# Fitting a nanobody to a terminase small subunit

The target is a terminase small subunit from Actinomycetaceae, or possibly one domain of that protein. The binding site lies toward the end of the chain, where a helical stretch leads into a tail rich in glutamate and aspartate, with a few hydrophobic side chains among the acids.

The target sequence: MNIEPSGPSVVEAVTTGTSKDVLVAMRARLAYSFDDPNTPARDLAAITRRMTDLDDRIRSIELAEQEETDEADEDITDEEWEGV

The starting nanobody (VHH): QVQLQESGGGTVQPGGSLKLSCSAAPELGYVILLMGWFRQAPGQEREFVAGIRWGSGRTYYADSVKGRFTISRDNAMNAVYLQMNSVKAEDTAVYYCAAKTVTVIGGQPYKAVYWGQGTQVTVSS

In silico complex, binder last:
Amino acid sequence: MNIEPSGPSVVEAVTTGTSKDVLVAMRARLAYSFDDPNTPARDLAAITRRMTDLDDRIRSIELAEQEETDEADEDITDEEWEGV
Amino acid sequence: QVQLQESGGGTVQPGGSLKLSCSAAPELGYVILLMGWFRQAPGQEREFVAGIRWGSGRTYYADSVKGRFTISRDNAMNAVYLQMNSVKAEDTAVYYCAAKTVTVIGGQPYKAVYWGQGTQVTVSS
């Protein structure tokens, strides 16, 4: 029995979802490839690297969404523009 | 590094209109949190003019420009605009576009603020 990725496919996410949805679908697909016993051992490092990159991108979007929620009713201040 | 390109500055008569544009070069690995406009007249400190939250599109304005200026965005062009109406002599300044971003590298978040080179707006009769 093959275990299929949970959630929408990459095609479904491209068609109906946001850029974040596409990244999440891609990460899920790579995770299934990682667990596939037929995947050559030499590919596991590349898959891990791609999953880490996707995770970083997803986390960036999630942090941006969290800031939107946390600051929904607040005015922008000069201090908010002092980033680094 | 995010590059911001302003355009649209120039000379305008009091009561007139002008539209400023700012675009952020497409970049991998970062997410825009905010974009906005600041201005600086000679001998004065830089002051906030208008800002827009990139996700929600919520807008913010300095009291001195409320009702006269409108900030807007174009997600596809990665751009923000400042429509300046009913301009006054005190609006004369260099206008700077600014963007606040976040990126995650190796699980660690980094925030940064980037500034454009500035575009001159001169209100004169």

Residues are numbered sequentially along each chain, not by an antibody scheme. All structures and binding effects described here come from a prediction model, not from laboratory measurement.

In the starting complex, the nanobody's CDR1 and CDR3 loops lie against the target helix around Ser60 and Ala64, while CDR2 meets the target from Glu68 onward. Farther along, target Trp81 rests among binder Leu34, Phe38, Phe48, Ala98 and Val113. Each design mutates the best nanobody so far, which we call the reference.

## CDR2 and CDR3 along the acidic surface

In our computational screen, Gly51Tyr with Gly107Asp is predicted to weaken binding. Binder Gly51, in CDR2, originally just grazes target Ile76, and the backbone of Gly107, in CDR3, hydrogen-bonds to target Asp56. The model cannot place the mutant reliably, so there are no new contacts to inspect. A tyrosine may be too large for the space, or an aspartate may repel the target's acid, but the pair cannot tell us which. The starting nanobody remains the reference.

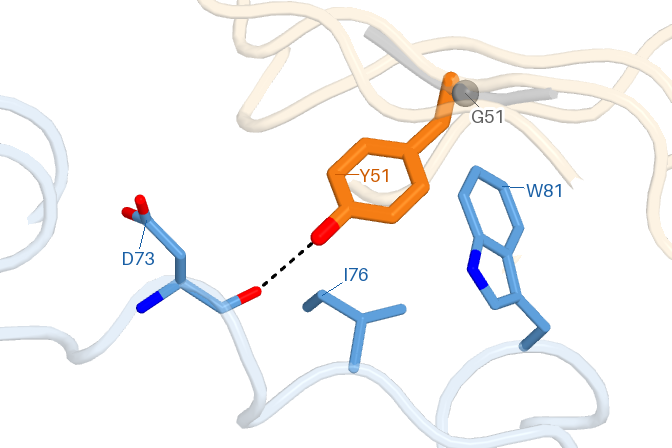
Gly51Tyr near target Asp73, Ile76 and Trp81, with the old side chain in gray, the new one in orange and target residues in blue. Dashes in these pictures mark polar contacts in a single prediction; a bond that most other predictions lack is treated as absent in the text.

Taken together, Arg53Leu and Val113Ile appear neutral for predicted binding. In CDR2, Arg53 forms salt bridges with target Glu71 and Glu80, which leucine gives up to lean on target Glu68. In CDR3, the larger Ile113 keeps its contact with target Trp81 and also reaches Val84. Either the salt bridges are worth little or the two changes offset each other, and neither mutation is kept.

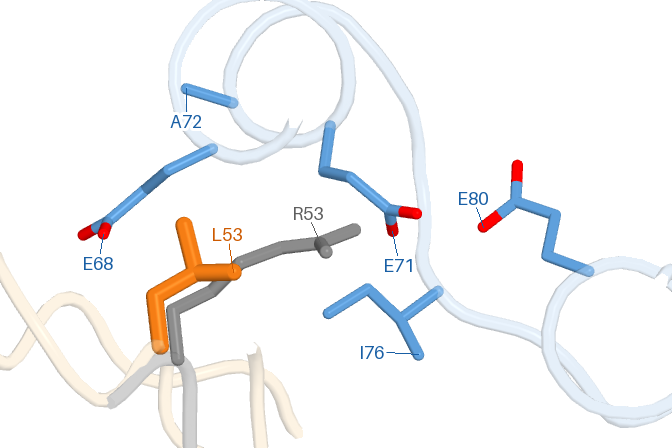
Arg53Leu with target Glu68, Glu71 and Glu80.

Following Arg53Lys alone, modelled binding is essentially unaltered. Lysine preserves the positive charge, yet it too loses both salt bridges and settles against target Glu68. This suggests that the bridges add little here, as is often true of ion pairs that compete with water. The reference keeps its arginine.

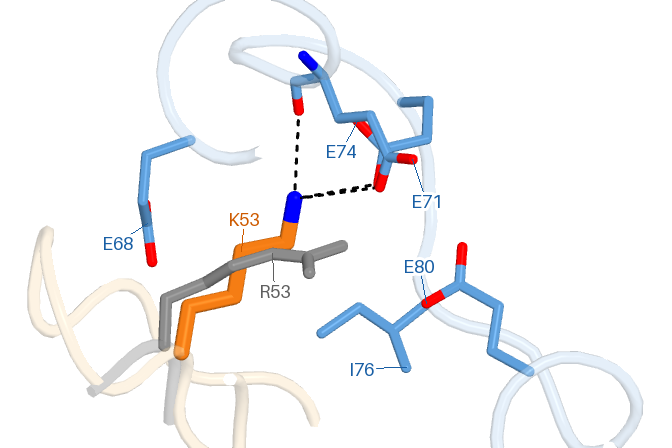
Arg53Lys with target Glu68, Glu71, Glu74 and Glu80.

## Where CDR1 and CDR2 meet the end of the helix

Per the model, Leu33Tyr with Ala99Asp moves binding upward from the reference. In CDR1, Leu33 touches only target Ala64, whereas tyrosine extends to target Glu67 and Glu71 and hydrogen-bonds to the latter. Binder Arg53 meanwhile trades its salt bridges for hydrogen bonds to the target backbone at Glu68 and Glu71. Position 99, in CDR3, only brushes target Trp81 before and after. A broad ring with a polar tip plausibly suits this half-greasy, half-acidic patch, but the gain belongs to the pair. Both mutations enter the reference.

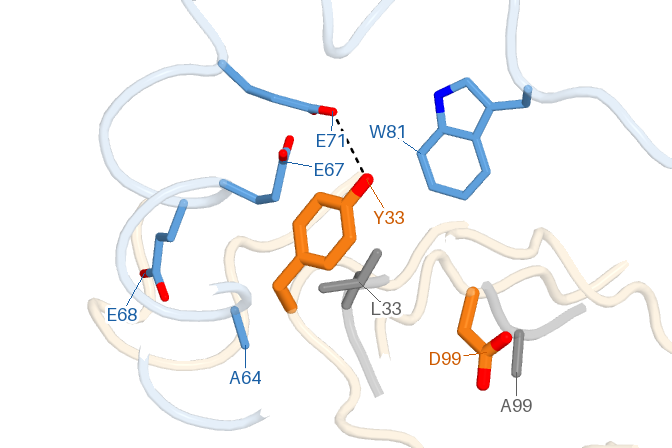
Leu33Tyr and Ala99Asp with target Ala64, Glu67, Glu68, Glu71 and Trp81.

When Arg53Lys is made in this new reference, the predicted interaction benefits. Lysine retains arginine's hydrogen bonds to the target backbone and its contact with target Glu68, and adds one with Ile76. Elsewhere, the backbone of binder Gly29 gains a hydrogen bond to target Ser60 as binder Thr103 loses one, and binder Phe48 settles onto target Trp81. The same swap was neutral earlier, so its value seems to depend on the surrounding sequence. Lys53 is carried forward.

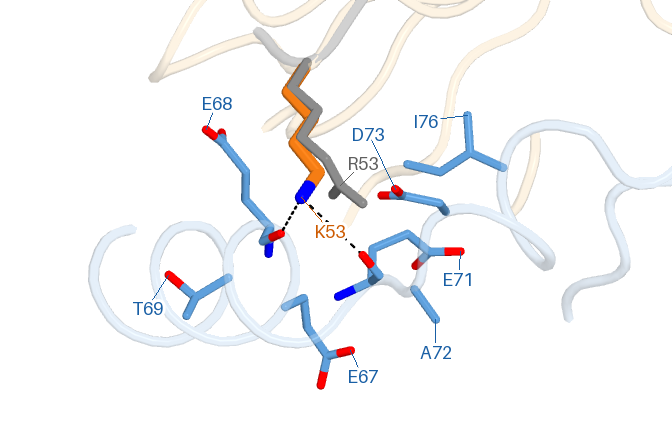
Arg53Lys among target Glu68, Glu71, Ala72 and Ile76.

If we introduce Tyr60Gln, we can expect looser binding. Binder Tyr60, in CDR2, lies against target Asp73 and Ile76 and hydrogen-bonds to the aspartate. Glutamine still touches target Ile76 and bonds to its backbone, but lets go of Asp73, and framework contacts with target Glu79 and Trp81 also disappear. A slim polar side chain may be a poor substitute for the ring's packing surface, and the tyrosine stays.

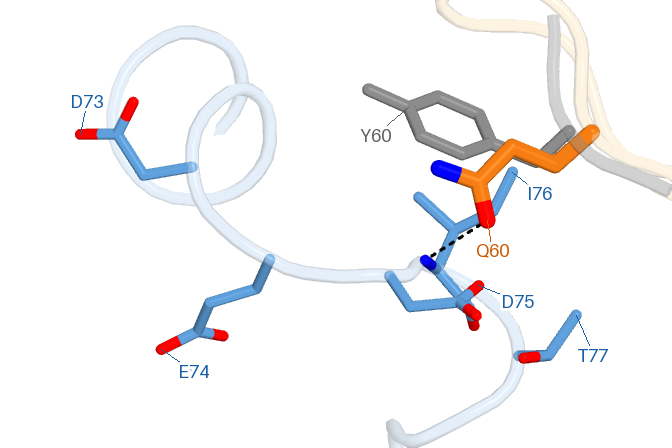
Tyr60Gln beside the target segment from Asp73 to Thr77.

In the screen, Trp54Leu is predicted to leave binding about the same. Either side chain at this CDR2 position makes only glancing contact with target Glu68, which may be why losing so large a ring costs so little. Elsewhere, binder Arg46 gains a salt bridge to target Glu80 and binder Lys53 slips off target Ile76. The reference is unchanged.

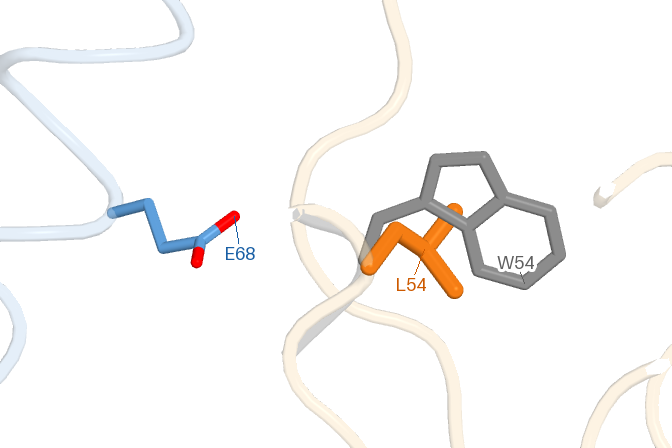
Trp54Leu near target Glu68.

As a pair, Tyr33Asp and Leu34Thr appear to strongly disfavor binding in the model. In the reference, Tyr33 covers target Ala64, Glu67 and Glu68, while its CDR1 neighbor Leu34 touches target Glu71, Ile76 and Trp81. No dependable arrangement emerges for the mutant. Aspartate would put a negative charge among glutamates, and threonine would offer the tail less hydrophobic surface, so either or both could be responsible. The design is dropped.

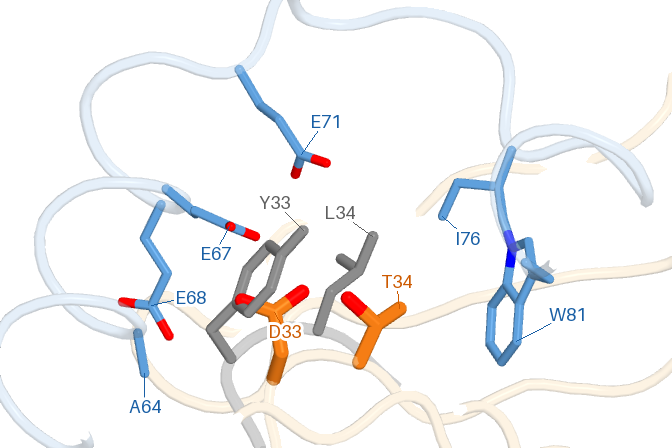
Tyr33Asp and Leu34Thr with target Ala64, Glu67, Glu68, Glu71, Ile76 and Trp81.

## Around target Ile76 and Glu68

After Tyr60Leu, computed binding is much as before. Leucine cannot make tyrosine's hydrogen bond to target Asp73, but it still rests on Asp73 and Ile76 and also reaches target Thr77. Set beside the glutamine result, this suggests that binder position 60 depends more on nonpolar packing than on hydrogen bonding. With no clear gain, Tyr60 remains.

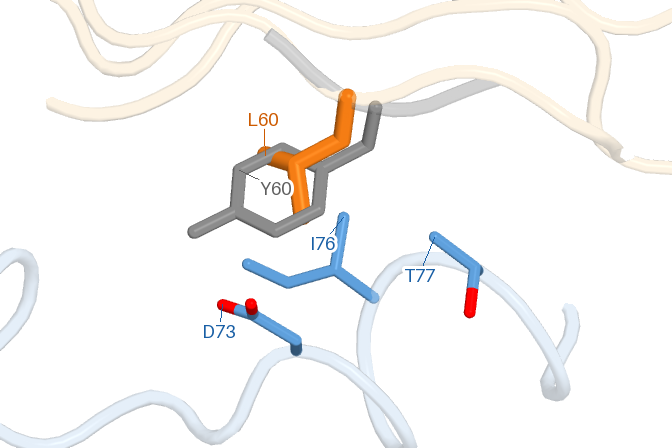
Tyr60Leu with target Asp73, Ile76 and Thr77.

According to the model, Lys53Ser with Asp99Arg moves binding downward. Serine still touches target Glu68, but lacks lysine's hydrogen bonds to the target backbone and its contact with target Ile76. Arg99, like the aspartate it replaces, hardly meets target Trp81. Lost reach at position 53 is a reasonable explanation, although the charge reversal at 99 could also act indirectly on CDR3. Neither mutation is kept.

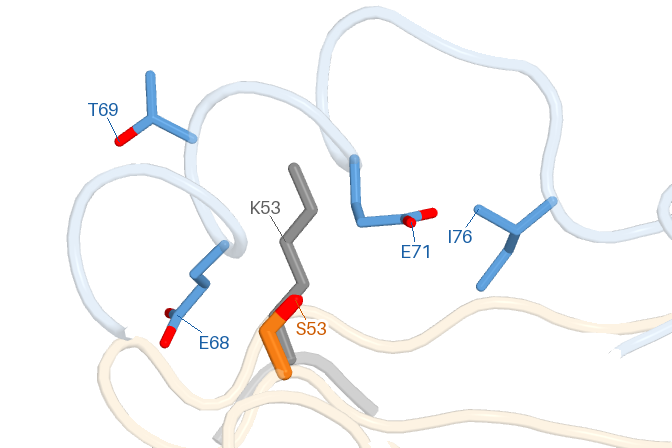
Lys53Ser with target Glu68, Thr69, Glu71 and Ile76.

The predicted interaction between the target and the Leu34Ile variant is largely unaffected. Isoleucine touches the same target residues as leucine: Glu71, Ile76 and Trp81. This spot seems to tolerate different branching when size and hydrophobicity are preserved. The reference retains Leu34.

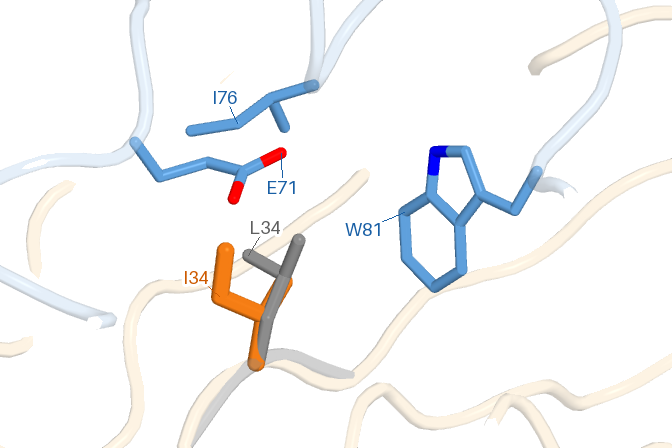
Leu34Ile with target Glu71, Ile76 and Trp81.

If we make Ser56Gly, the model shows steady binding. This CDR2 serine hydrogen-bonds to target Glu68 through both its backbone and its side chain. Glycine keeps only the backbone bond, so the hydroxyl looks dispensable. The mutation is not adopted.

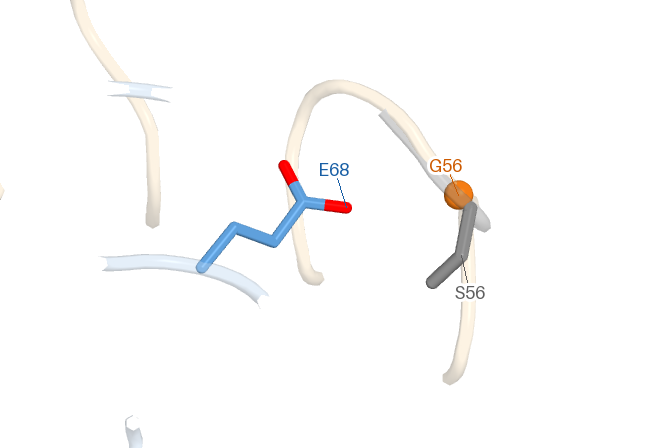
Ser56Gly beside target Glu68.

Our screen predicts that Gly55Val with Thr103Ile leaves binding roughly unchanged. In CDR2, Val55 preserves glycine's backbone hydrogen bond to target Glu68 and adds some packing against it. In CDR3, Thr103 skims target Ser60 and Leu63, and isoleucine skims only the serine. The added hydrophobic surface apparently finds little worth burying, and the reference stands.

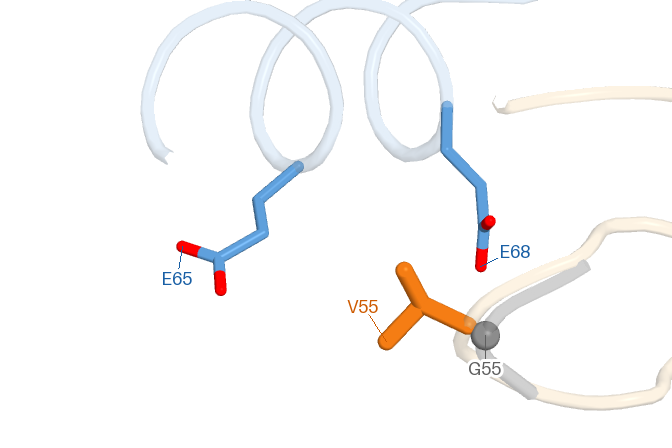
Gly55Val near target Glu65 and Glu68.

## Along the face of the helix

Taken on its own, Tyr33His appears to disfavor binding in the prediction. Histidine keeps contact with target Ala64 and Glu67 but no longer covers Glu68, and binder Lys100 stops packing against target Glu71. Framework contacts with the tail also rearrange. This single mutation shows that position 33 matters in its own right, perhaps because tyrosine's longer side chain spans more of the helix. Tyr33 stays.

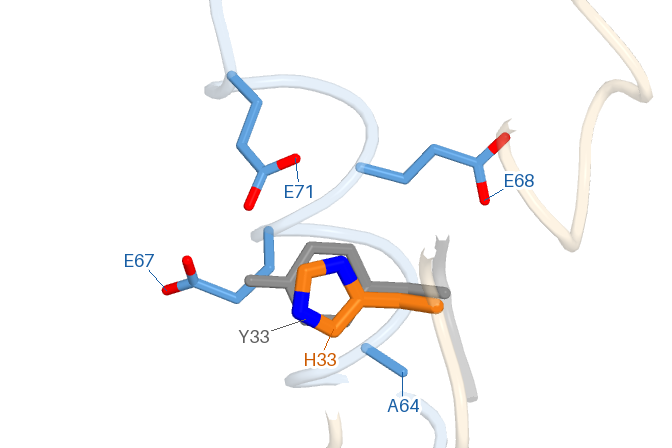
Tyr33His with target Ala64, Glu67, Glu68 and Glu71.

Following Lys111Arg, predicted binding is effectively unaltered. Both side chains at this CDR3 position lie against target Glu67 and form a salt bridge with it. Either long, positively charged residue seems to serve, and the reference keeps lysine.

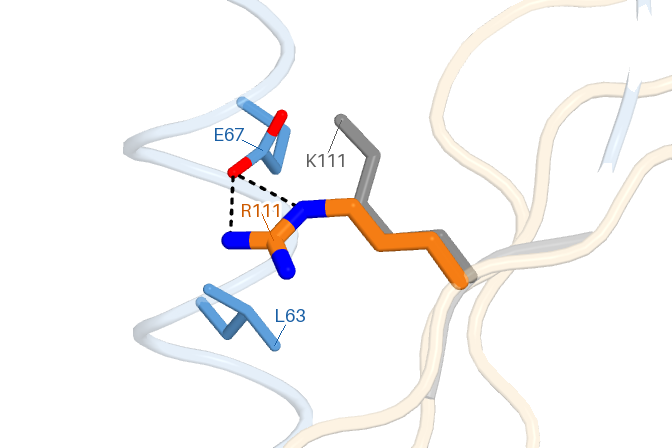
Lys111Arg with target Leu63 and Glu67.

Per the model, Arg58Ile with Gly106Gln moves binding neither up nor down. In CDR2, Arg58 has a salt bridge to target Asp73, whereas isoleucine finds no lasting contact. In CDR3, position 106 bonds to target Asp56 through its backbone, which glutamine can do as well. Binder Lys53 also loses its bond to target Glu71 and its contact with Ile76, a caution against treating any one of these contacts as essential. Both mutations are left behind.

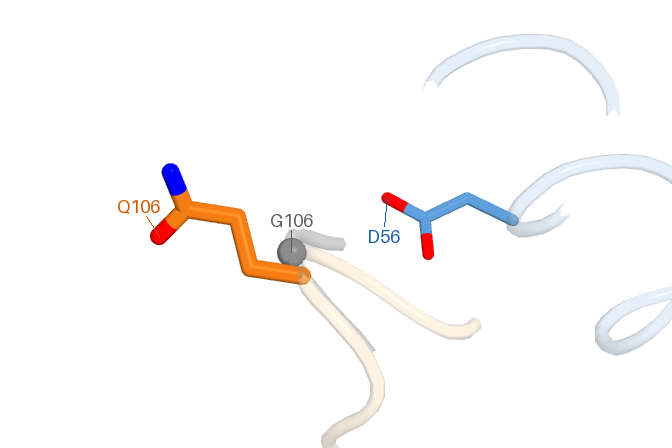
Gly106Gln beside target Asp56.

## From the helix to the tail

With Gly29Leu and Lys53Trp, the modelled interaction suffers. In CDR1, the backbone hydrogen bond from Gly29 to target Ser60 is lost, and leucine merely grazes target Arg57. Trp53 spreads across target Glu68, Glu71, Ala72 and Ile76, but makes neither of lysine's bonds to the target backbone. Bulk may be no replacement for a charged hydrogen-bond donor here, though the effect cannot be separated from that of Leu29. The reference holds.

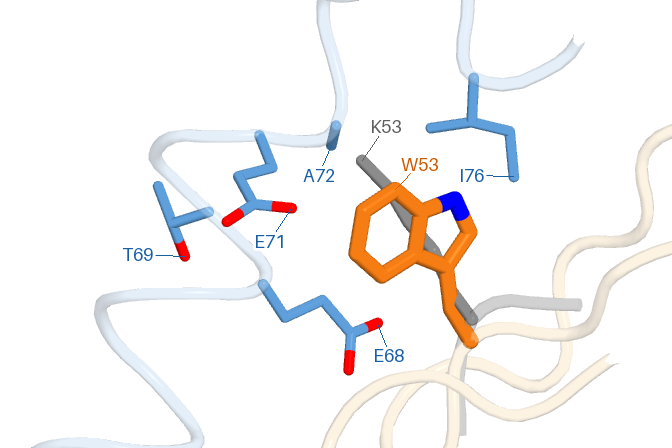
Lys53Trp with target Glu68, Glu71, Ala72 and Ile76.

If we introduce Lys100Trp, the prediction is looser binding. In CDR3, Lys100 lies against both target Glu71 and Trp81 and forms a salt bridge with the glutamate. Tryptophan touches target Trp81 and Val84 but abandons Glu71. The nanobody shifts on the target, and binder Tyr33 loses contact with target Glu68. Lysine probably fits because it offers a hydrocarbon stem to the ring and a positive tip to the acid, and it is retained.

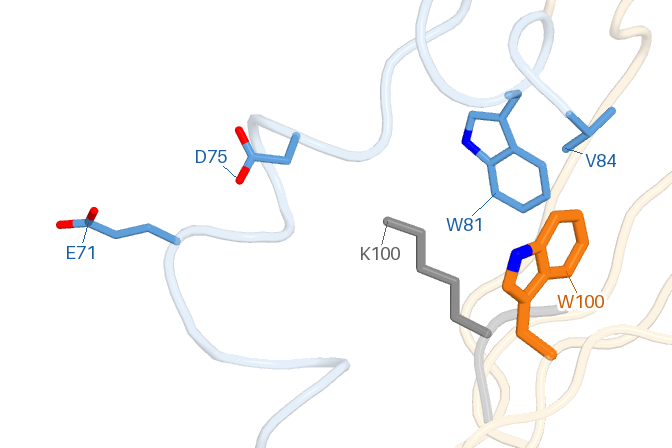
Lys100Trp with target Glu71, Asp75, Trp81 and Val84.

## The interface as a whole

The best design carries Leu33Tyr, Arg53Lys and Ala99Asp. It is predicted to bind far better than the starting nanobody, although the model is only moderately confident in its interface.

Its sequence: QVQLQESGGGTVQPGGSLKLSCSAAPELGYVIYLMGWFRQAPGQEREFVAGIKWGSGRTYYADSVKGRFTISRDNAMNAVYLQMNSVKAEDTAVYYCADKTVTVIGGQPYKAVYWGQGTQVTVSS

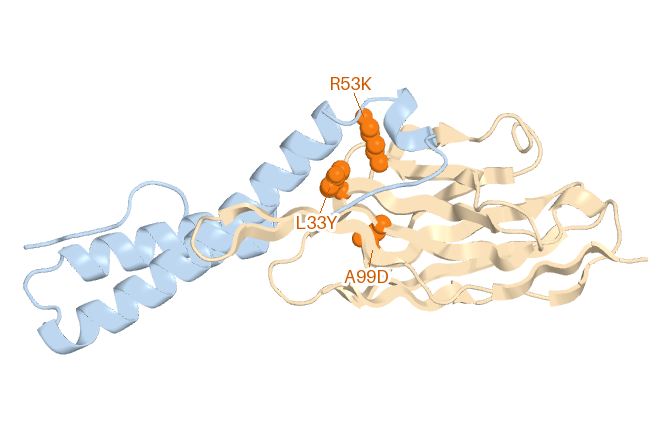
The whole final complex, with the target in pale blue, the binder in pale orange and side chains that differ from the start as orange spheres.

The predictions favor a binder that combines hydrophobic packing with well-placed lysines. Along the target helix, binder Val31, Val102 and Val104 supply nonpolar contacts, though none was varied, and position 33 prefers tyrosine to histidine. Target Ile76 and Trp81 are met by a hydrophobic surface that includes binder Leu34, Phe38, Phe48, Tyr60 and Val113. Isoleucine serves about equally at binder position 34, as does leucine at 60.

Near target Glu68 and Glu71, the model favors lysine at binder position 100 over tryptophan, and lysine at 53 once Tyr33 and Asp99 are present. Binder position 111 accepts lysine or arginine. Positions 55, 56 and 106 hydrogen-bond through their backbones and tolerate the replacements tried, and not every salt bridge appears to be needed.

The predictions argue against glutamine at binder position 60 and against trading either central lysine for a bulky ring. With less certainty, since the evidence at 53 and the following positions comes from paired mutations, they also discourage serine at 53, bulk at 51, a small polar residue at 34, and acids at 33 or 107, where they would face the target's own negative charges.